An isoleucine on a target helix, with leucine, methionine and arginine side chains around it, lies at the center of this binding site. The target is a sulfurtransferase from Cytophagales, possibly a single domain of it, and the binder is a 66-residue minibinder.

Target sequence: MKQIIEIELFDIEKLKNFLVVDIREREEFLEKNIGGINIPAHEITTRIAEIEAKENLVIVCSNGLRSSIMARVIHKKIPTANVYHLSEGIFQ

Starting binder: SPSPRQQALLRELYRQVEIEGRKARLTEQAKQKLRNWLRILVENFSEEEARGYIPKFIAWYIEMAQ

The two are predicted to dock like this:
């Protein structure tokens, strides 16, 4: 199984052709975010089609804990994608 | 659909959420969000992996929600 690549916020600047997937609740996203698409964790399975064609996905949340779980879920559902995880989250 | 074994684990965890959530004075909404996360863990990971995450996630969630 392909390894999930752990990165920090500054490393995002080095990536090209990527999509940030913010798995927090909509209200958290609307208050403050780093762009990309917001798909709350509970909606990922039903909305997987919105991200499954993307080659490079960066999975984020506030501090990295929730997104570590969802990065693994997304990686299993889209094994062809390069999955990056923002290990310390948006607010580090 | 969770398996019978997964359902049994979730029932145990939902009882724990109720007990710990009451102690921490969590709202019903906060408890439901925690239950949703536990369902994600149980349904998408091996039992061994899920059991490894669960205590840390519950502790973190309760701290965050207070």
């Amino acid at each position: 199984m392909k390894q999930i690549i752990e990165i920090e916020l500054f490393d995002i600047e080095k990536l090209k052709n990527f999509l940030v997937v913010d798995i927090r609740e909509r209200e958290e996203f609307l208050e403050k975010n780093i762009g990309g698409i917001n798909i709350p964790a509970h909606e990922i399975t039903t909305r997987i089609a919105e991200i499954e064609a993307k080659e490079n996905l960066v999975i984020v949340c506030s501090n990295g804990l929730r997104s570590s779980i969802m990065a693994r879920v997304i990686h299993k559902k889209i094994p062809t994608a390069n999955v990056y995880h923002l290990s310390e989250g948006i607010f580090q | 659909s969770p398996s019978p074994r997964q359902q049994a684990l979730l029932r145990e965890l939902y009882r724990q959420v109720e007990i710990e959530g009451r102690k921490a004075r969590l709202t019903e909404q906060a408890k439901q969000k925690l239950r949703n996360w536990l369902r994600i863990l149980v349904e998408n990971f091996s039992e061994e992996e899920a059991r490894g995450y669960i205590p840390k996630f519950i502790a973190w969630y309760i701290e965050m929600a207070q």

Every structure and outcome here is a computed prediction, not a laboratory measurement. The binder's second and third helices lie across that isoleucine, the target's Ile69. Each round makes one substitution in the parent, meaning the best binder so far.

Q: My supervisor asked me to check this: does changing Ile40 to Tyr give a better binder than the parent?

A: No, it is predicted to be far poorer. On helix 2, Ile40 rests against the target's Ala41 and Met70, whereas the variant has no reliable docked position. The larger ring is probably hard to accommodate.

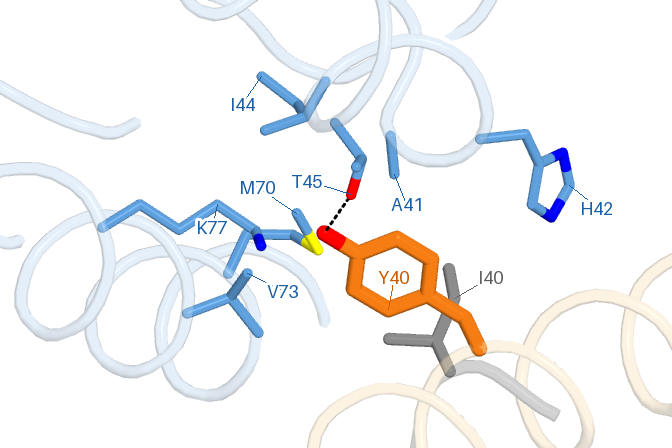
Ile40 to Tyr, with the old side chain gray, the new one orange and target residues, including Ala41, His42 and Met70, blue. Throughout, dashed lines are the polar contacts of just the one model drawn; the text counts only contacts that most of the models share.

Q: What happens to binding when the binder carries Trp60 to His?

A: Predicted binding improves greatly. Trp60, on helix 3, touches the target's Asn63, Leu65 and Arg66, while histidine keeps only Leu65. Lost contacts do not explain a gain, though a smaller, more polar ring may suit this partly polar patch. This variant becomes the parent.

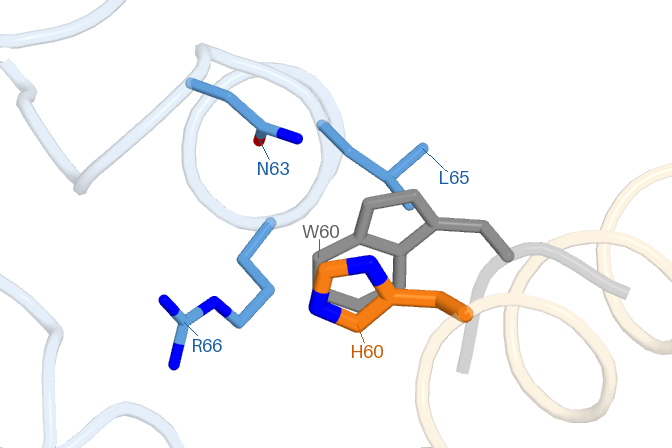
Trp60 to His beside the target's Asn63, Leu65 and Arg66.

Q: What consequence does Leu41 to Tyr have for binding?

A: Modelled binding becomes much weaker. Leu41, on helix 2, meets the target's Ile69, but tyrosine leaves the binder's placement uncertain. A long ring with a polar tip may disrupt this aliphatic packing.

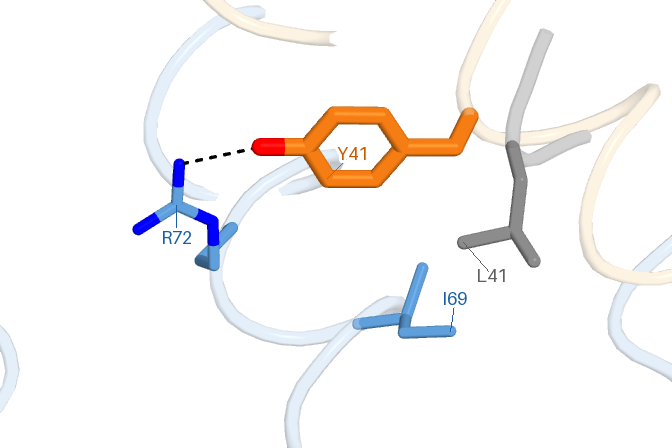
Leu41 to Tyr with the target's Ile69 and Arg72.

Q: Can you tell me whether binding gets worse or better with Trp37 to Lys?

A: Far worse, by prediction. From helix 2, Trp37 spans the target's Ile23, Ala41, Arg66, Ile69 and Met70. No convincing complex emerges with lysine, whose thin, charged chain presumably cannot cover this largely nonpolar surface.

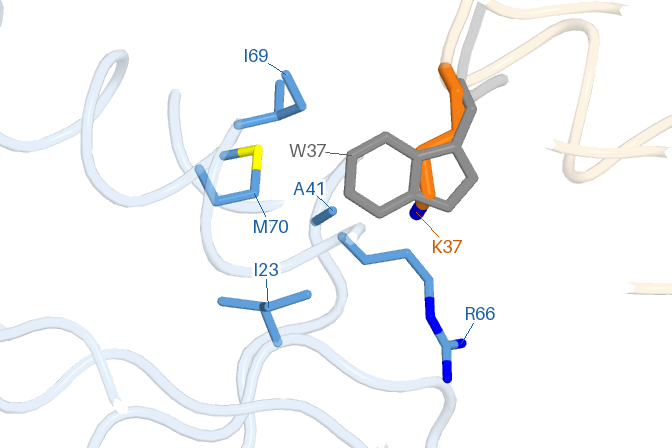
Trp37 to Lys, laid onto the parent's pose, with the target's Ile23, Ala41, Arg66, Ile69 and Met70.

Q: After Phe57 to Gln, does the binder hold the target more or less avidly?

A: Much less avidly, the prediction suggests. Phe57, on helix 3, lies against the target's Leu65, Arg66 and Ile69. The glutamine variant cannot be placed reliably, perhaps because an amide is a poor partner for leucine and isoleucine.

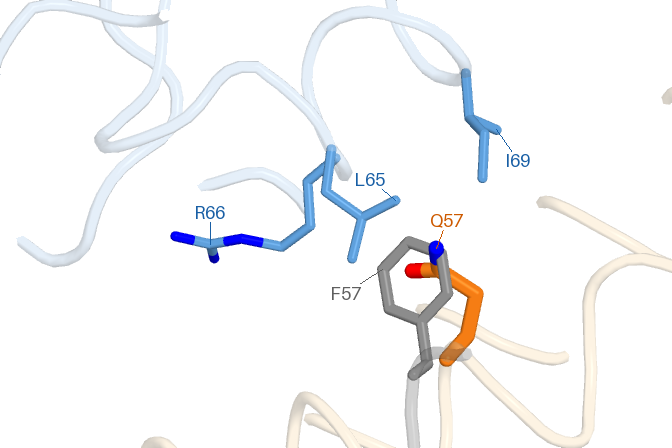
Phe57 to Gln with the target's Leu65, Arg66 and Ile69.

Q: Relative to the parent, would Lys56 to Arg be expected to raise or lower binding?

A: Neither; predicted binding stays about the same. Both positively charged side chains only graze the target's Leu65 from helix 3, so little changes. The parent keeps lysine.

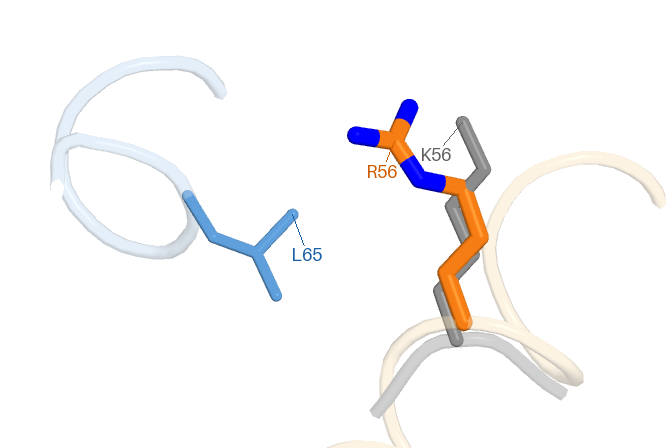
Lys56 to Arg near the target's Leu65.

Q: Could you help me check whether the Phe57 to His version binds better than the parent?

A: It is predicted to bind far more poorly. Packing against the target's Leu65, Arg66 and Ile69 gives way to an uncertain arrangement. Histidine is aromatic too, but probably too polar for this spot.

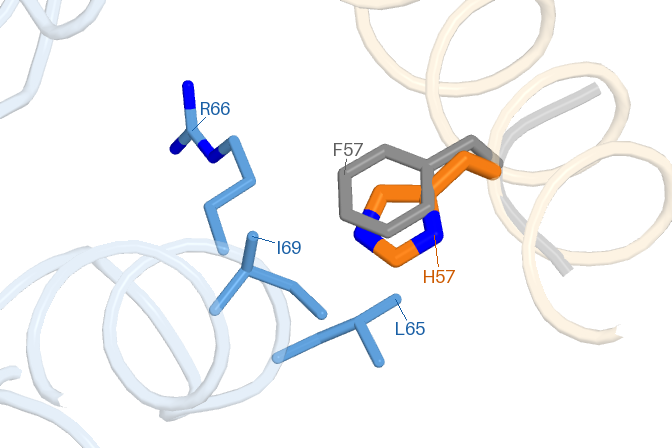
Phe57 to His beside the target's Leu65, Arg66 and Ile69.

Q: What happens to binding with Leu41 to Ile?

A: Computed binding stays about level. Isoleucine preserves the contact with the target's Ile69, although the binder's Ile40 loses touch with the target's Ala41. Similar size and hydrophobicity seem sufficient here. The parent keeps leucine.

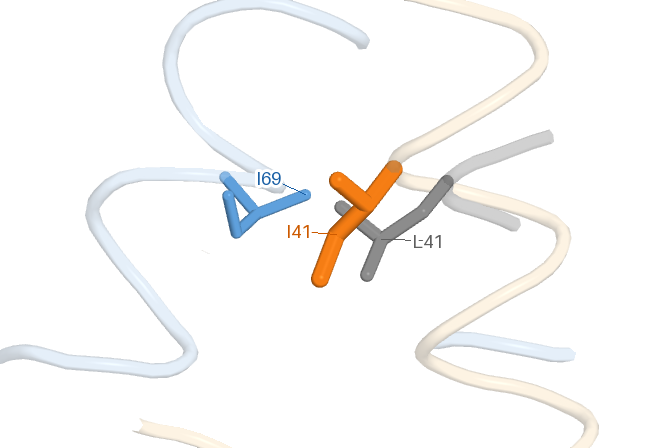
Leu41 to Ile next to the target's Ile69.

Q: What is the consequence of Phe57 to Ala?

A: Binding is predicted to become much weaker, and no dependable pose appears. Alanine is nonpolar, but its methyl group likely leaves a gap where phenylalanine meets the target's Leu65, Arg66 and Ile69.

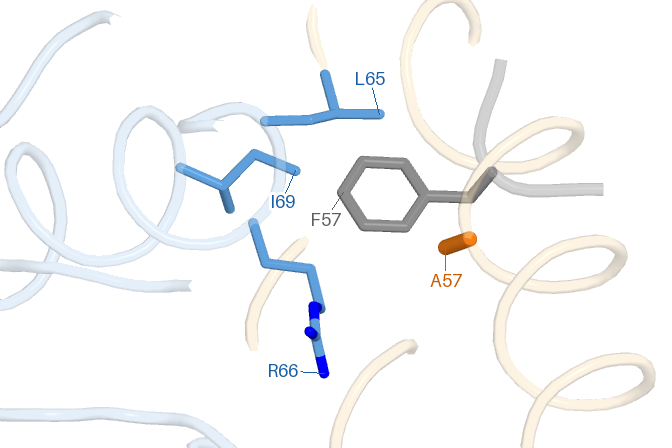
Phe57 to Ala with the target's Leu65, Arg66 and Ile69.

Q: Does binding get worse or better with Phe57 to Arg?

A: Worse, as modelled. Arginine gives up the target's Leu65 and Ile69 and only brushes its Arg66, whose like charge may be unwelcome.

The contacts of helix 2 shift as well. The binder's Lys33 gains a salt bridge to the target's Glu25, and both Lys33 and Trp37 reach the target's His42. However, Trp37 loses the target's Ile23, and the binder's Ile40 loses the target's Ala41 and Met70. The new contacts apparently do not repay the lost nonpolar packing.

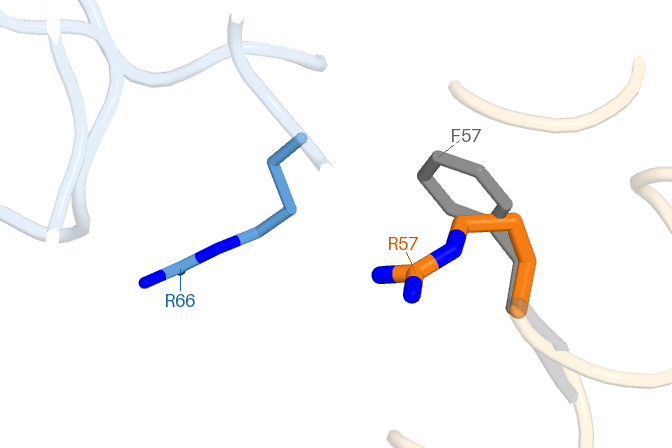
Phe57 to Arg near the target's Arg66, with the parent laid onto the new pose.

Q: After Phe57 to Tyr, is the target bound more or less avidly?

A: Far less avidly, according to the prediction. Yet tyrosine still meets the target's Leu65, Arg66 and Ile69, and adds a hydrogen bond to the Leu65 backbone. These contacts do not explain the drop; possibly removing water from the hydroxyl costs more than the bond returns.

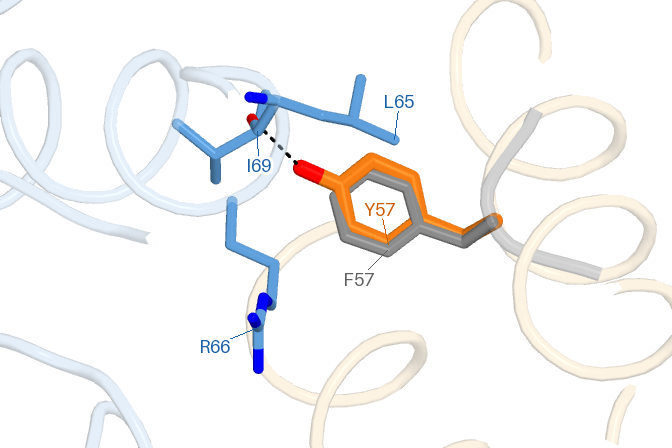
Phe57 to Tyr among the target's Leu65, Arg66 and Ile69.

Q: Would Asn36 to Ser raise or lower binding?

A: Neither, it is expected. Asn36, on helix 2, touches the target's His42 in the starting design but has no lasting contact in this parent. Serine only skims His42, so little seems at stake. Asparagine stays.

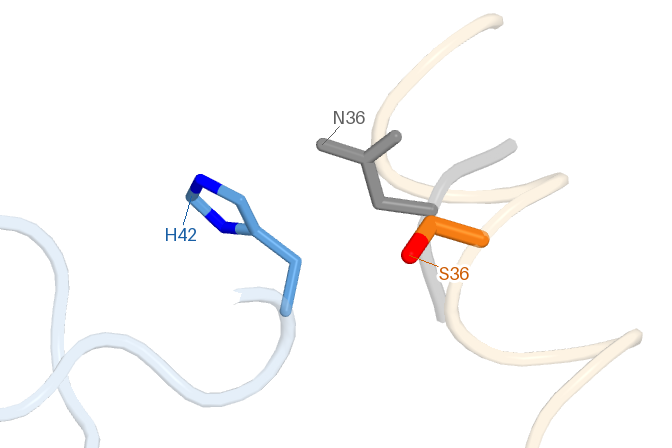
Asn36 to Ser near the target's His42.

Q: Is the Gln7 to Arg version a better binder than the parent?

A: No, they are predicted to be on par. Neither residue engages the target from helix 1, so the added charge has no evident partner there. Glutamine stays.

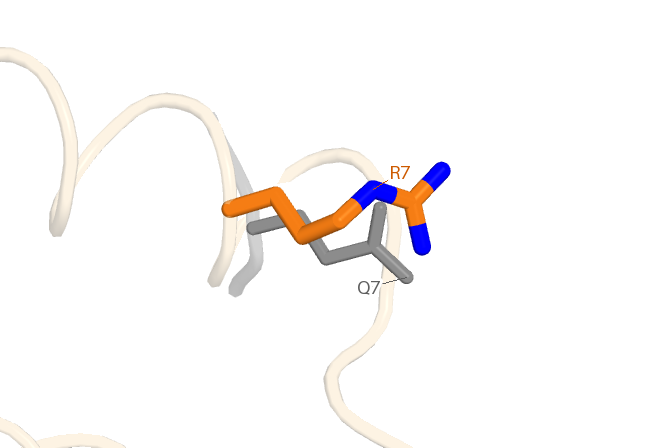
Gln7 to Arg, with no target residue close enough to draw.

Q: What happens to binding when the binder carries Tyr53 to Val?

A: Predicted binding deteriorates. Tyr53, on helix 3, leans on the target's Ile69 and hydrogen-bonds to its Arg72. Valine does neither, presumably because it is short and has no hydroxyl.

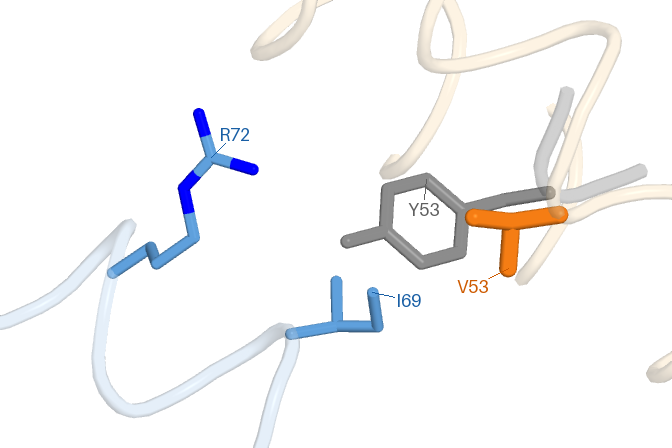
Tyr53 to Val with the target's Ile69 and Arg72.

Q: What consequence does Phe57 to Trp have?

A: Computed binding becomes far weaker. The fit against the target's Leu65, Arg66 and Ile69 is replaced by no trustworthy arrangement. Tryptophan offers ample nonpolar surface, so its bulk is a likely problem.

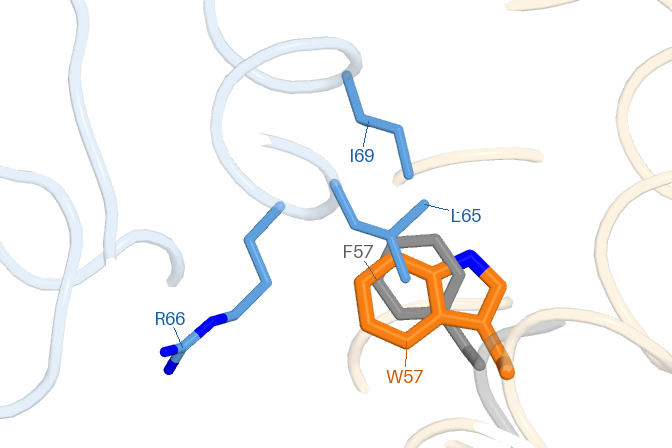
Phe57 to Trp beside the target's Leu65, Arg66 and Ile69.

Q: Can you tell me, please, whether Ile40 to Ser makes binding worse or better?

A: Much worse, by prediction, with the docking left in doubt. Small, polar serine probably cannot replace isoleucine against the target's Ala41 and Met70. Together with the tyrosine result at this position, that suggests a need for a medium-sized hydrophobic residue.

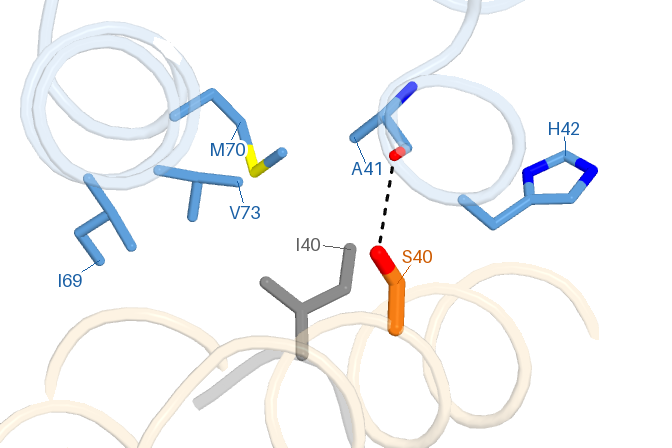
Ile40 to Ser with target residues including Ala41, His42 and Met70.

Q: After Thr27 to Ser, does the binder bind more or less avidly?

A: More avidly, as modelled. Neither version of this loop residue stays in touch with the target, so contacts do not explain the gain. Ser27 joins His60 in the new parent.

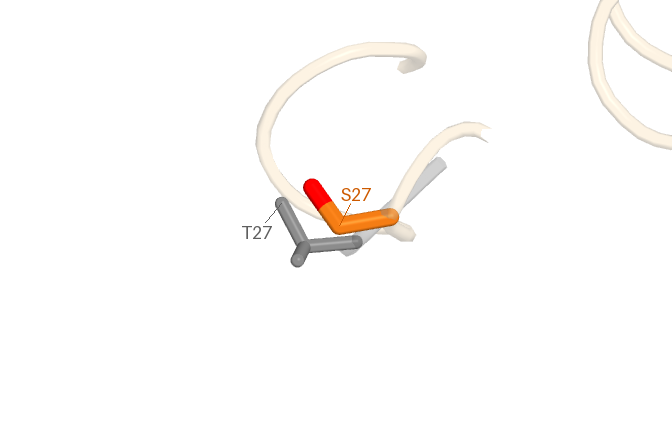
Thr27 to Ser, with no target residue near enough to show.

Q: Relative to the parent, would Phe57 to Ile be expected to raise or lower binding?

A: Raise it greatly, the prediction says. Isoleucine keeps the target's Leu65 and Ile69 while releasing its Arg66. On helix 2, the binder's Lys33 now meets the target's Glu25, and its Asn36 and Ile40 reach the target's His42. A compact, branched hydrocarbon may fit its aliphatic neighbors better than a ring and let the binder settle more snugly. The substitution is kept.

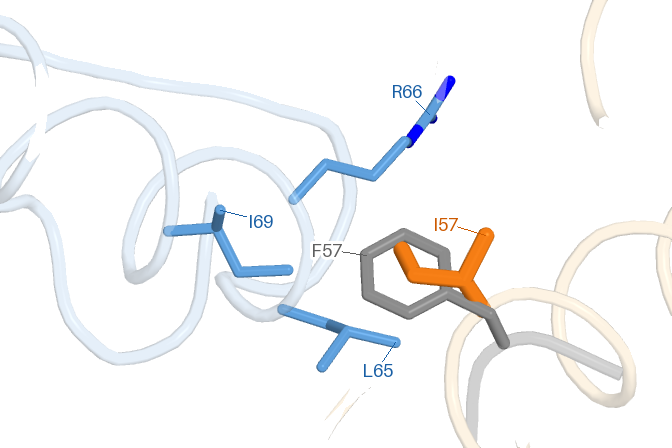
Phe57 to Ile with the target's Leu65, Arg66 and Ile69.

The best design overall combines Trp60 to His, Thr27 to Ser and Phe57 to Ile. It is predicted to bind far better than the start, with a confidently modelled interface.

Final binder: SPSPRQQALLRELYRQVEIEGRKARLSEQAKQKLRNWLRILVENFSEEEARGYIPKIIAHYIEMAQ

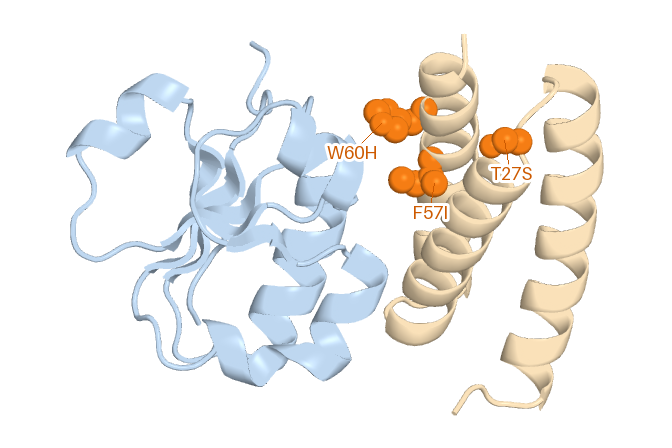
The final complex, target pale blue and binder pale orange, with side chains that differ from the start as orange spheres.

Against this target, the predictions favor a closely fitted hydrophobic core around its Leu65, Ile69 and Met70. On the binder, that means broad tryptophan at 37, isoleucine at 40, leucine or isoleucine at 41, and isoleucine at 57. The binder's Tyr53 adds packing and a hydrogen bond to the target's Arg72. Histidine is preferred to tryptophan at 60, and in the final design both His60 and Tyr61 hydrogen-bond to the target's Arg66. Serine is favored at binder position 27 for reasons that remain unclear.

Other modelled contacts are untested by substitution. The binder's Phe45 covers the target's Ile69, Arg72 and Val73, its Glu49 forms a salt bridge to that arginine, its Asn44 meets the target's Val73 and Lys76, and its Met64 touches the target's Glu28.

The substitutions tried at binder positions 7, 36 and 56 matter little. The predictions argue against lysine at 37, tyrosine at 40 or 41, serine at 40, valine at 53, and polar, charged, tiny or oversized side chains at 57, even when they bring a new hydrogen bond.